Scientist: The target is a bacterial peptidyl-prolyl cis-trans isomerase, with this sequence: MARYNKPPEMIIDPEKKYTATIETDKGNIVLELFAEAAPKTVNNFVFLAREGFYNGVTFHRVIENFVIQGGDPTGTGRGGPGYTFEDETRGNPHRHETGSLSMANAGPNTNGSQFFICHSPQPHLDGRHTVFGKVVDGMDVVYQIEQGDVMNRVTITEA

The starting design is a 93-residue minibinder: SMNIKEAIKEIKKLIKKLEKQKKYDPKIIKKLAKKFVLLANEYSKIVLGHPSKDPKKDLKNLIESFNPFAFNFIKGGMILMLEVQLKKLKELQ

The two are predicted to dock like this:
Amino acid sequence: MARYNKPPEMIIDPEKKYTATIETDKGNIVLELFAEAAPKTVNNFVFLAREGFYNGVTFHRVIENFVIQGGDPTGTGRGGPGYTFEDETRGNPHRHETGSLSMANAGPNTNGSQFFICHSPQPHLDGRHTVFGKVVDGMDVVYQIEQGDVMNRVTITEA
Amino acid sequence: SMNIKEAIKEIKKLIKKLEKQKKYDPKIIKKLAKKFVLLANEYSKIVLGHPSKDPKKDLKNLIESFNPFAFNFIKGGMILMLEVQLKKLKELQ
Repeated sequence: MARYNKPPEMIIDPEKKYTATIETDKGNIVLELFAEAAPKTVNNFVFLAREGFYNGVTFHRVIENFVIQGGDPTGTGRGGPGYTFEDETRGNPHRHETGSLSMANAGPNTNGSQFFICHSPQPHLDGRHTVFGKVVDGMDVVYQIEQGDVMNRVTITEA
Repeated sequence: SMNIKEAIKEIKKLIKKLEKQKKYDPKIIKKLAKKFVLLANEYSKIVLGHPSKDPKKDLKNLIESFNPFAFNFIKGGMILMLEVQLKKLKELQ
């Protein structure tokens, strides 16, 4: 079910530090968000997290040594929040490395709610997906996530 | 069961097939995914000393992951994983 019809207004301060915590039955994944490099993308993620959009949502695509992917409330890989928004790859210095947090898409400028976390470097994705954060704690949990595992809660902390 | 030389040959061949495949075709992708999972299982036996934990589950997950929108995303990841495996096998040769 699409909950929204347009991207959120800017609610973050791109110069602040934002941390996300994904709580799972296997432990927590703690993410630094790159608000200066990808302000619209981080804003979207923070908005959806604070709305409870990700609560109870699965990692519907998990491929060993590649990525864990989630953030689709339908669990099918075709769902999103009811809107799309532009890539923030131009001028973004971040690359797809181990633990990188990045937006899934269906081609250029089709970001919605789906994201993935890299198990290992994925340079073929650079410039094609917006890197908007990285794992700072719980990479061991990322390696343990299996397809169908649930994000019990996603919470945001500001510094 | 494959030896190191056979595994290297088959991995190189699969990389070439993946690079050549420019469009999502479910029949072709199913064949390539089967080969990928088979080679990952052989790699695990050679390098790690045990078979893959659940090759049937790995195959199901991989096939279900592909669609026209995810094609280049997943294909690129498969090629990189095969390149890592190839490098390791060459070191053991």

Where does it sit?

Colleague: Its third and fourth helices lie against the target's strands and loops, beside a short helical stretch. Every structure and outcome here is computed, and none is a laboratory measurement. Each trial is compared with the incumbent, the best design so far.

Scientist: What does the binder swap F73->L do?

Colleague: F73, in helix 4, rests against target F66, V67, F116 and L125, with a backbone hydrogen bond to H124. Leucine is predicted to diminish binding sharply. No reliable pose emerges, but leucine probably fills this hydrophobic pocket less fully.

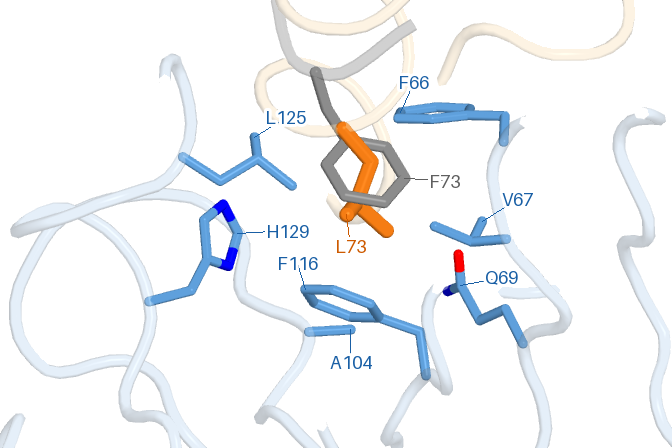
F73->L among target F66, V67, F116 and L125, with the old side chain gray, the new one orange and target residues blue. Only one of the repeated predictions is pictured each time, with dashes for its possible hydrogen bonds; some don't hold up in repeat predictions, and the text doesn't count them.

Scientist: And M81->N?

Colleague: M81, further along helix 4, lies against target N65 and F66. The modelled interaction gets much weaker, and the binder's placement is uncertain. A short polar amide presumably cannot replace methionine's nonpolar reach.

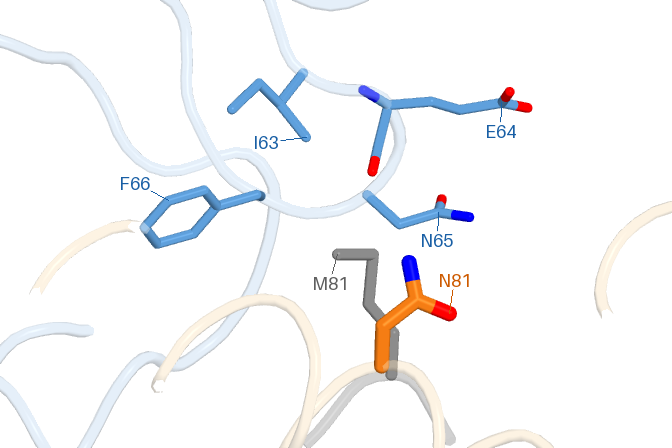
M81->N beside target N65 and F66.

Scientist: What about F73->V?

Colleague: This replaces the ring between target F66, V67, F116 and L125, and is predicted to destabilize the complex severely. The pose is unresolved; valine is probably too short for the pocket.

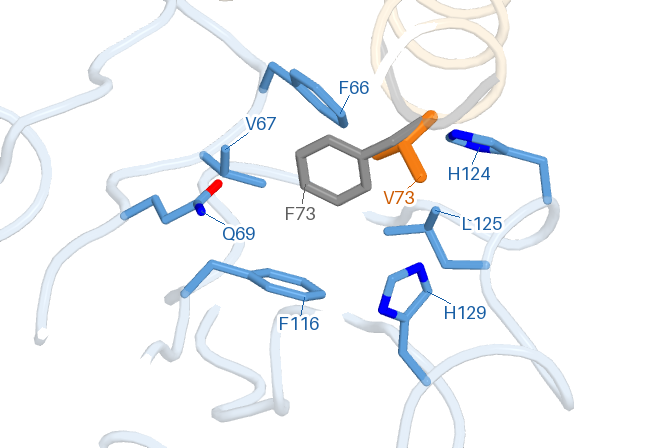
F73->V, overlaid on the earlier design's pose, near target F66, F116 and L125.

Scientist: How does F73->M fare?

Colleague: Methionine takes over from that same pocket-lining ring, and the modelled interaction becomes far weaker. Its contacts cannot be trusted, but the result suggests that hydrophobic character without phenylalanine's shape is insufficient.

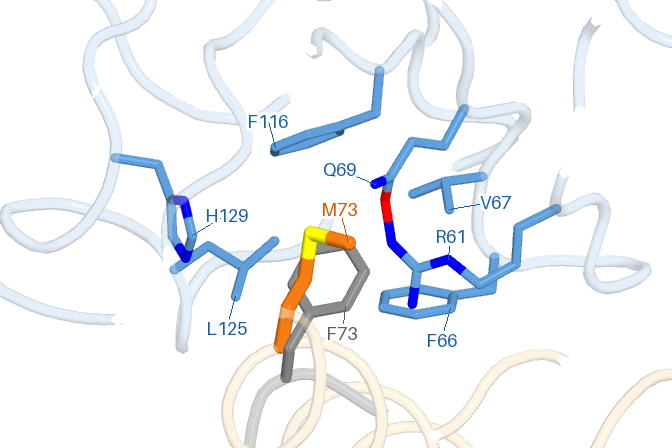
F73->M among target F66, V67, F116 and L125.

Scientist: What happens with N67->Q?

Colleague: N67, in the loop before helix 4, only grazes target R61. The swap is predicted to diminish binding and leaves no dependable pose. So faint a contact doesn't explain the loss.

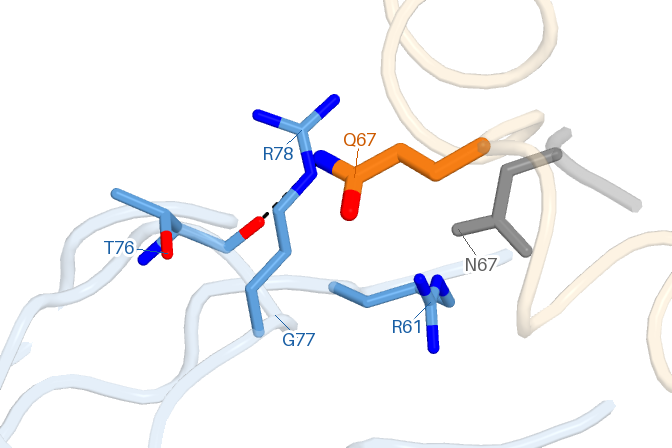
N67->Q near target R61 and R78.

Scientist: And D58->Q?

Colleague: D58, in helix 3, holds its negative charge near the target's likewise negative E64. The modelled interaction gets much stronger, making this the incumbent. Q58 hydrogen-bonds to that glutamate, probably turning repulsion into attraction, although binder F73 loses its backbone bond to target H124.

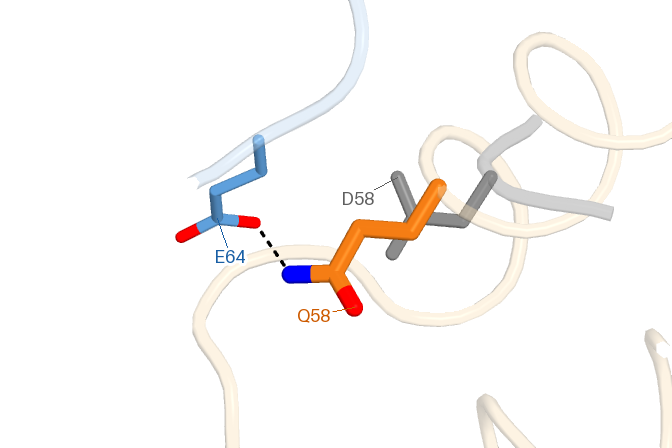
D58->Q beside target E64.

Scientist: What does A70->L do?

Colleague: A70, in helix 4, just brushes target R61. Leucine is predicted to destabilize the complex greatly. No clear placement remains, so crowding is only a possible explanation.

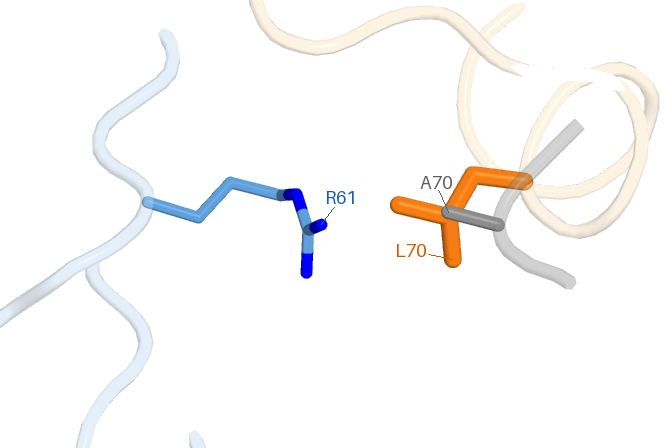
A70->L beside target R61.

Scientist: How about K57->R + I74->S?

Colleague: K57, in helix 3, forms a salt bridge with target E146, while I74, in helix 4, leans on target R61 and I63. Together the swaps are predicted to diminish binding steeply, with no settled pose. Arginine keeps the charge, so losing isoleucine's packing seems the likelier cause, but neither swap is isolated.

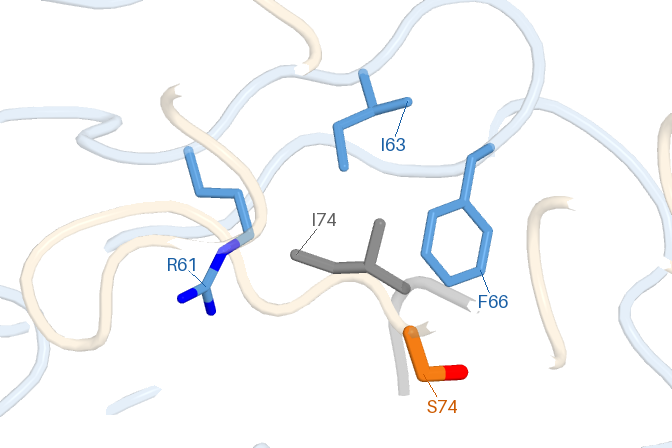
I74->S, overlaid on the earlier design's pose, near target R61, I63 and F66.

Scientist: And A70->W + L80->S?

Colleague: A70 skims target R61, and L80, in helix 4, contacts target Q122 and H124. The modelled interaction weakens greatly. W70 presses against target R61, G77 and A104. S80 keeps leucine's partners and hydrogen-bonds to target H124, as does binder G76's backbone, but binder E64 loses its hydrogen bond to target Q147. The binder may shift unfavorably, though neither swap can be blamed alone.

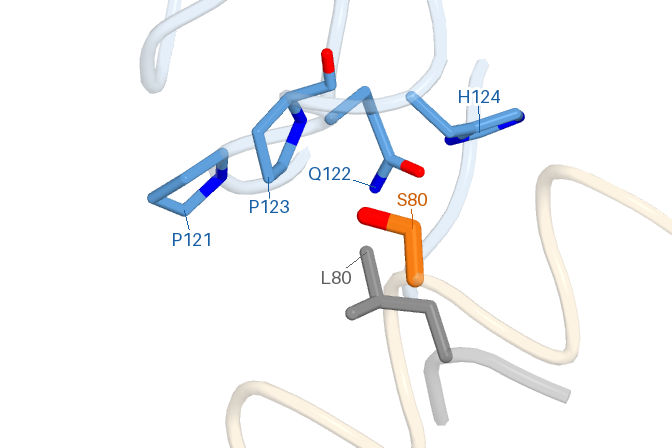
L80->S beside target Q122 and H124.

Scientist: What comes of P68->D + F69->D?

Colleague: Both residues sit early in helix 4, without persistent target contact in the incumbent. The pair is predicted to boost binding and is carried forward. D68 makes no lasting contact and D69 only grazes target A106, while binder I74 and L80 lose their packing against target R61 and H124, respectively. These contacts don't explain the gain; negative charge may suit nearby target R78.

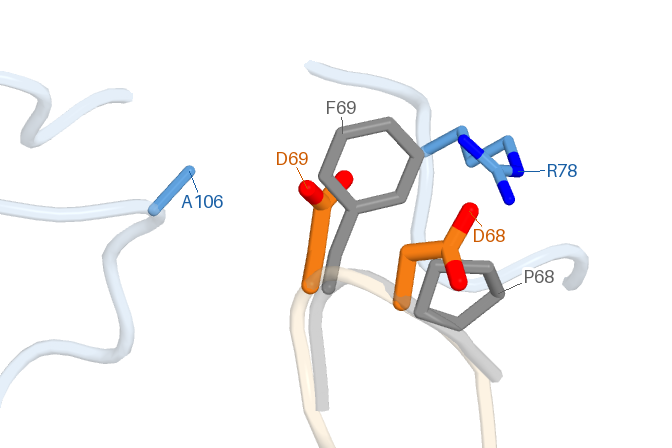
P68->D + F69->D near target R78 and A106.

Scientist: What about F73->W + I74->K?

Colleague: F73 occupies its pocket, now also touching target H129, and I74 meets target I63. A large destabilization of the complex is predicted, with no trustworthy pose. The bigger ring, a charge against a nonpolar surface, or both could be responsible.

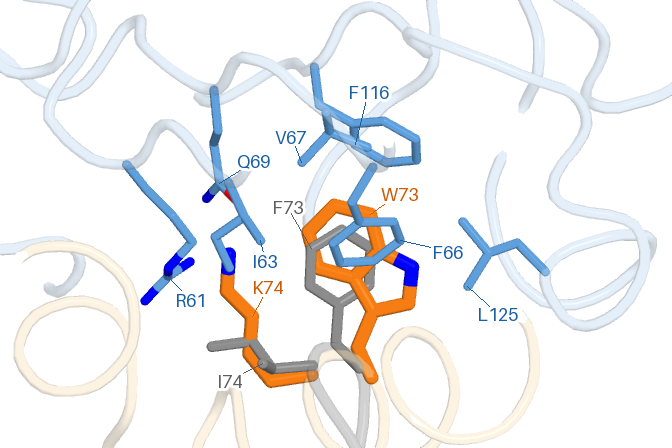
F73->W + I74->K, overlaid on the earlier design's pose, near target I63, F66 and F116.

Scientist: And A70->T?

Colleague: Alanine has only that glancing contact with target R61. With threonine, the modelled interaction gets much weaker. T70 touches R61 just as lightly. Binder F73 regains its backbone bond to target H124 and binder L80 meets target P123, but hydrogen bonds from binder E64 and S65 to target Q147 and R61 disappear. Perhaps even modest bulk here displaces helix 3.

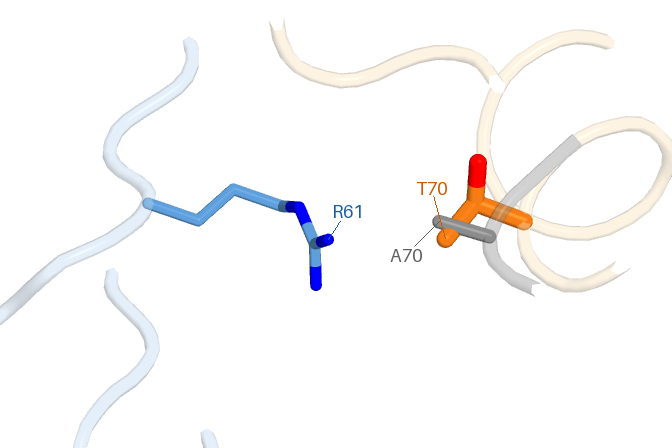
A70->T beside target R61.

Scientist: How does Q58->E + E64->N fare?

Colleague: Q58 hydrogen-bonds to target E64, and the binder's own E64, also in helix 3, to target Q147. The pair is predicted to diminish binding heavily. E58 brings like charges together again, and N64 has no steady partner. Either change could contribute.

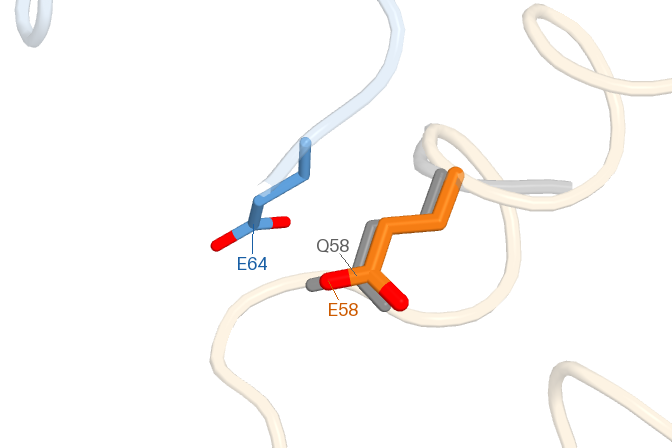
Q58->E beside target E64.

Scientist: What does F73->W do alone?

Colleague: Phenylalanine nestles among target F66, V67, F116, L125 and H129. Tryptophan is predicted to destabilize the complex markedly. It keeps those neighbors and adds target R61 and Q69, so extra contacts need not mean a better fit. The ring may be too large to seat comfortably.

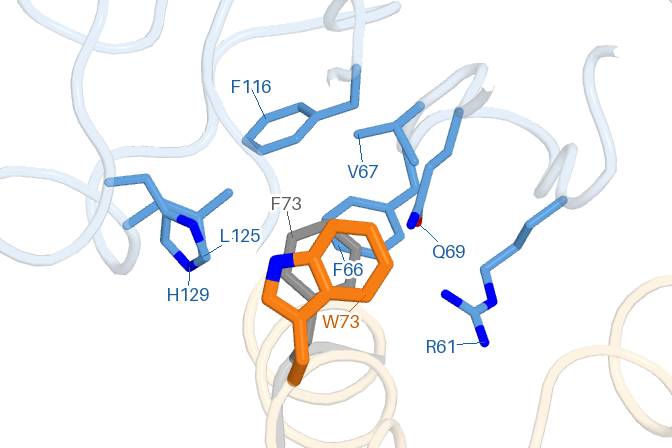
F73->W among target R61, F66, Q69 and F116.

Scientist: And L80->H?

Colleague: In the incumbent, L80 rests against target Q122. The modelled interaction gets stronger, and the swap is kept. H80 hydrogen-bonds to the backbone of target P121 and lies against P123 and H124; a polar ring plausibly suits this partly polar patch. Binder N67 and I74 gain packing against target R78 and R61, respectively, while binder G77 loses its backbone bond to target H124.

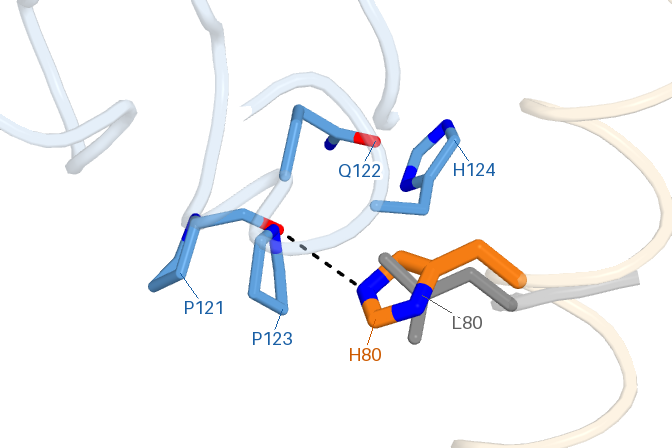
L80->H beside target P121, P123 and H124.

Scientist: What happens with K57->N?

Colleague: K57 makes the salt bridge to target E146. Predicted binding is essentially unchanged, so the incumbent stays. N57 finds no regular partner, but binder S65 gains a hydrogen bond to target Q147. That may compensate, or the bridge may contribute little.

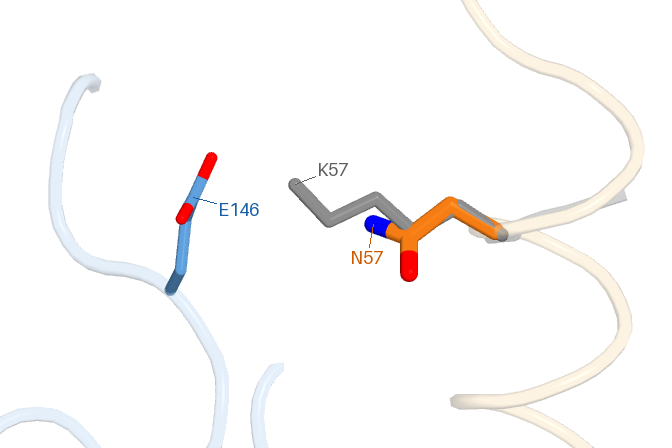
K57->N near target E146.

Scientist: And H80->Y?

Colleague: H80 bonds to target P121's backbone and contacts P123 and H124. The modelled interaction holds about level, and histidine stays. Tyrosine keeps the packing without the hydrogen bond, suggesting that the ring's fit matters more than that bond.

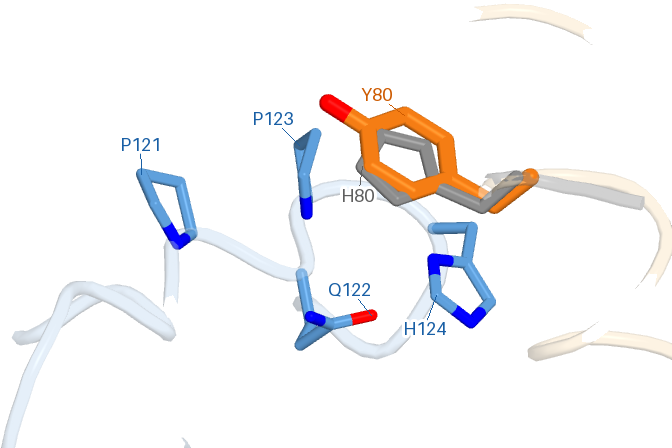
H80->Y beside target P121, P123 and H124.

Scientist: Which design is best overall?

Colleague: The one carrying D58->Q + P68->D + F69->D + L80->H. It is predicted to bind far more strongly than the start, with a confidently modelled interface in which binder D69 forms a salt bridge with target R78. Its sequence is: SMNIKEAIKEIKKLIKKLEKQKKYDPKIIKKLAKKFVLLANEYSKIVLGHPSKDPKKQLKNLIESFNDDAFNFIKGGMIHMLEVQLKKLKELQ

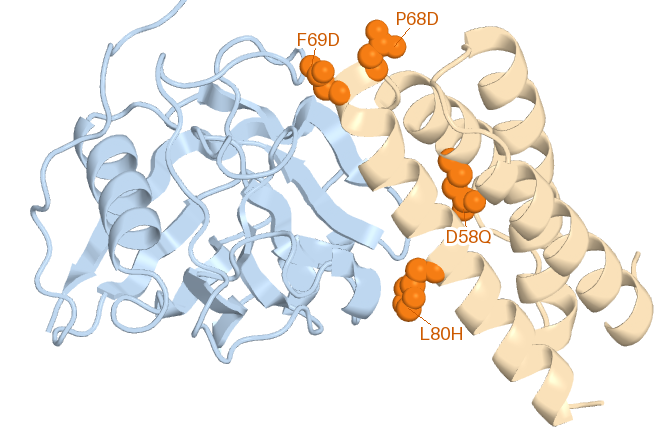
The whole final complex, with the target pale blue, the binder pale orange and side chains that differ from the start as orange spheres.

Scientist: So what does this target want from a binder?

Colleague: The predictions favor a closely fitted hydrophobic center on helix 4. Position 73 calls for phenylalanine, in the pocket lined by target F66, V67, F116 and L125. Nonpolar M81 and I74 support it, although the evidence for I74 comes only from paired swaps. Position 70 does best as a small alanine, and 80 as a ring, histidine or tyrosine.

Around that center, they favor a neutral hydrogen-bonding partner at 58 facing target E64, and aspartates at 68 and 69, taken together, near target R78. The salt bridge from 57 looks dispensable. They argue against negative charge at 58, lengthening N67, added bulk at 70, a short polar residue at 81, and either a nonaromatic side chain or a larger ring at 73.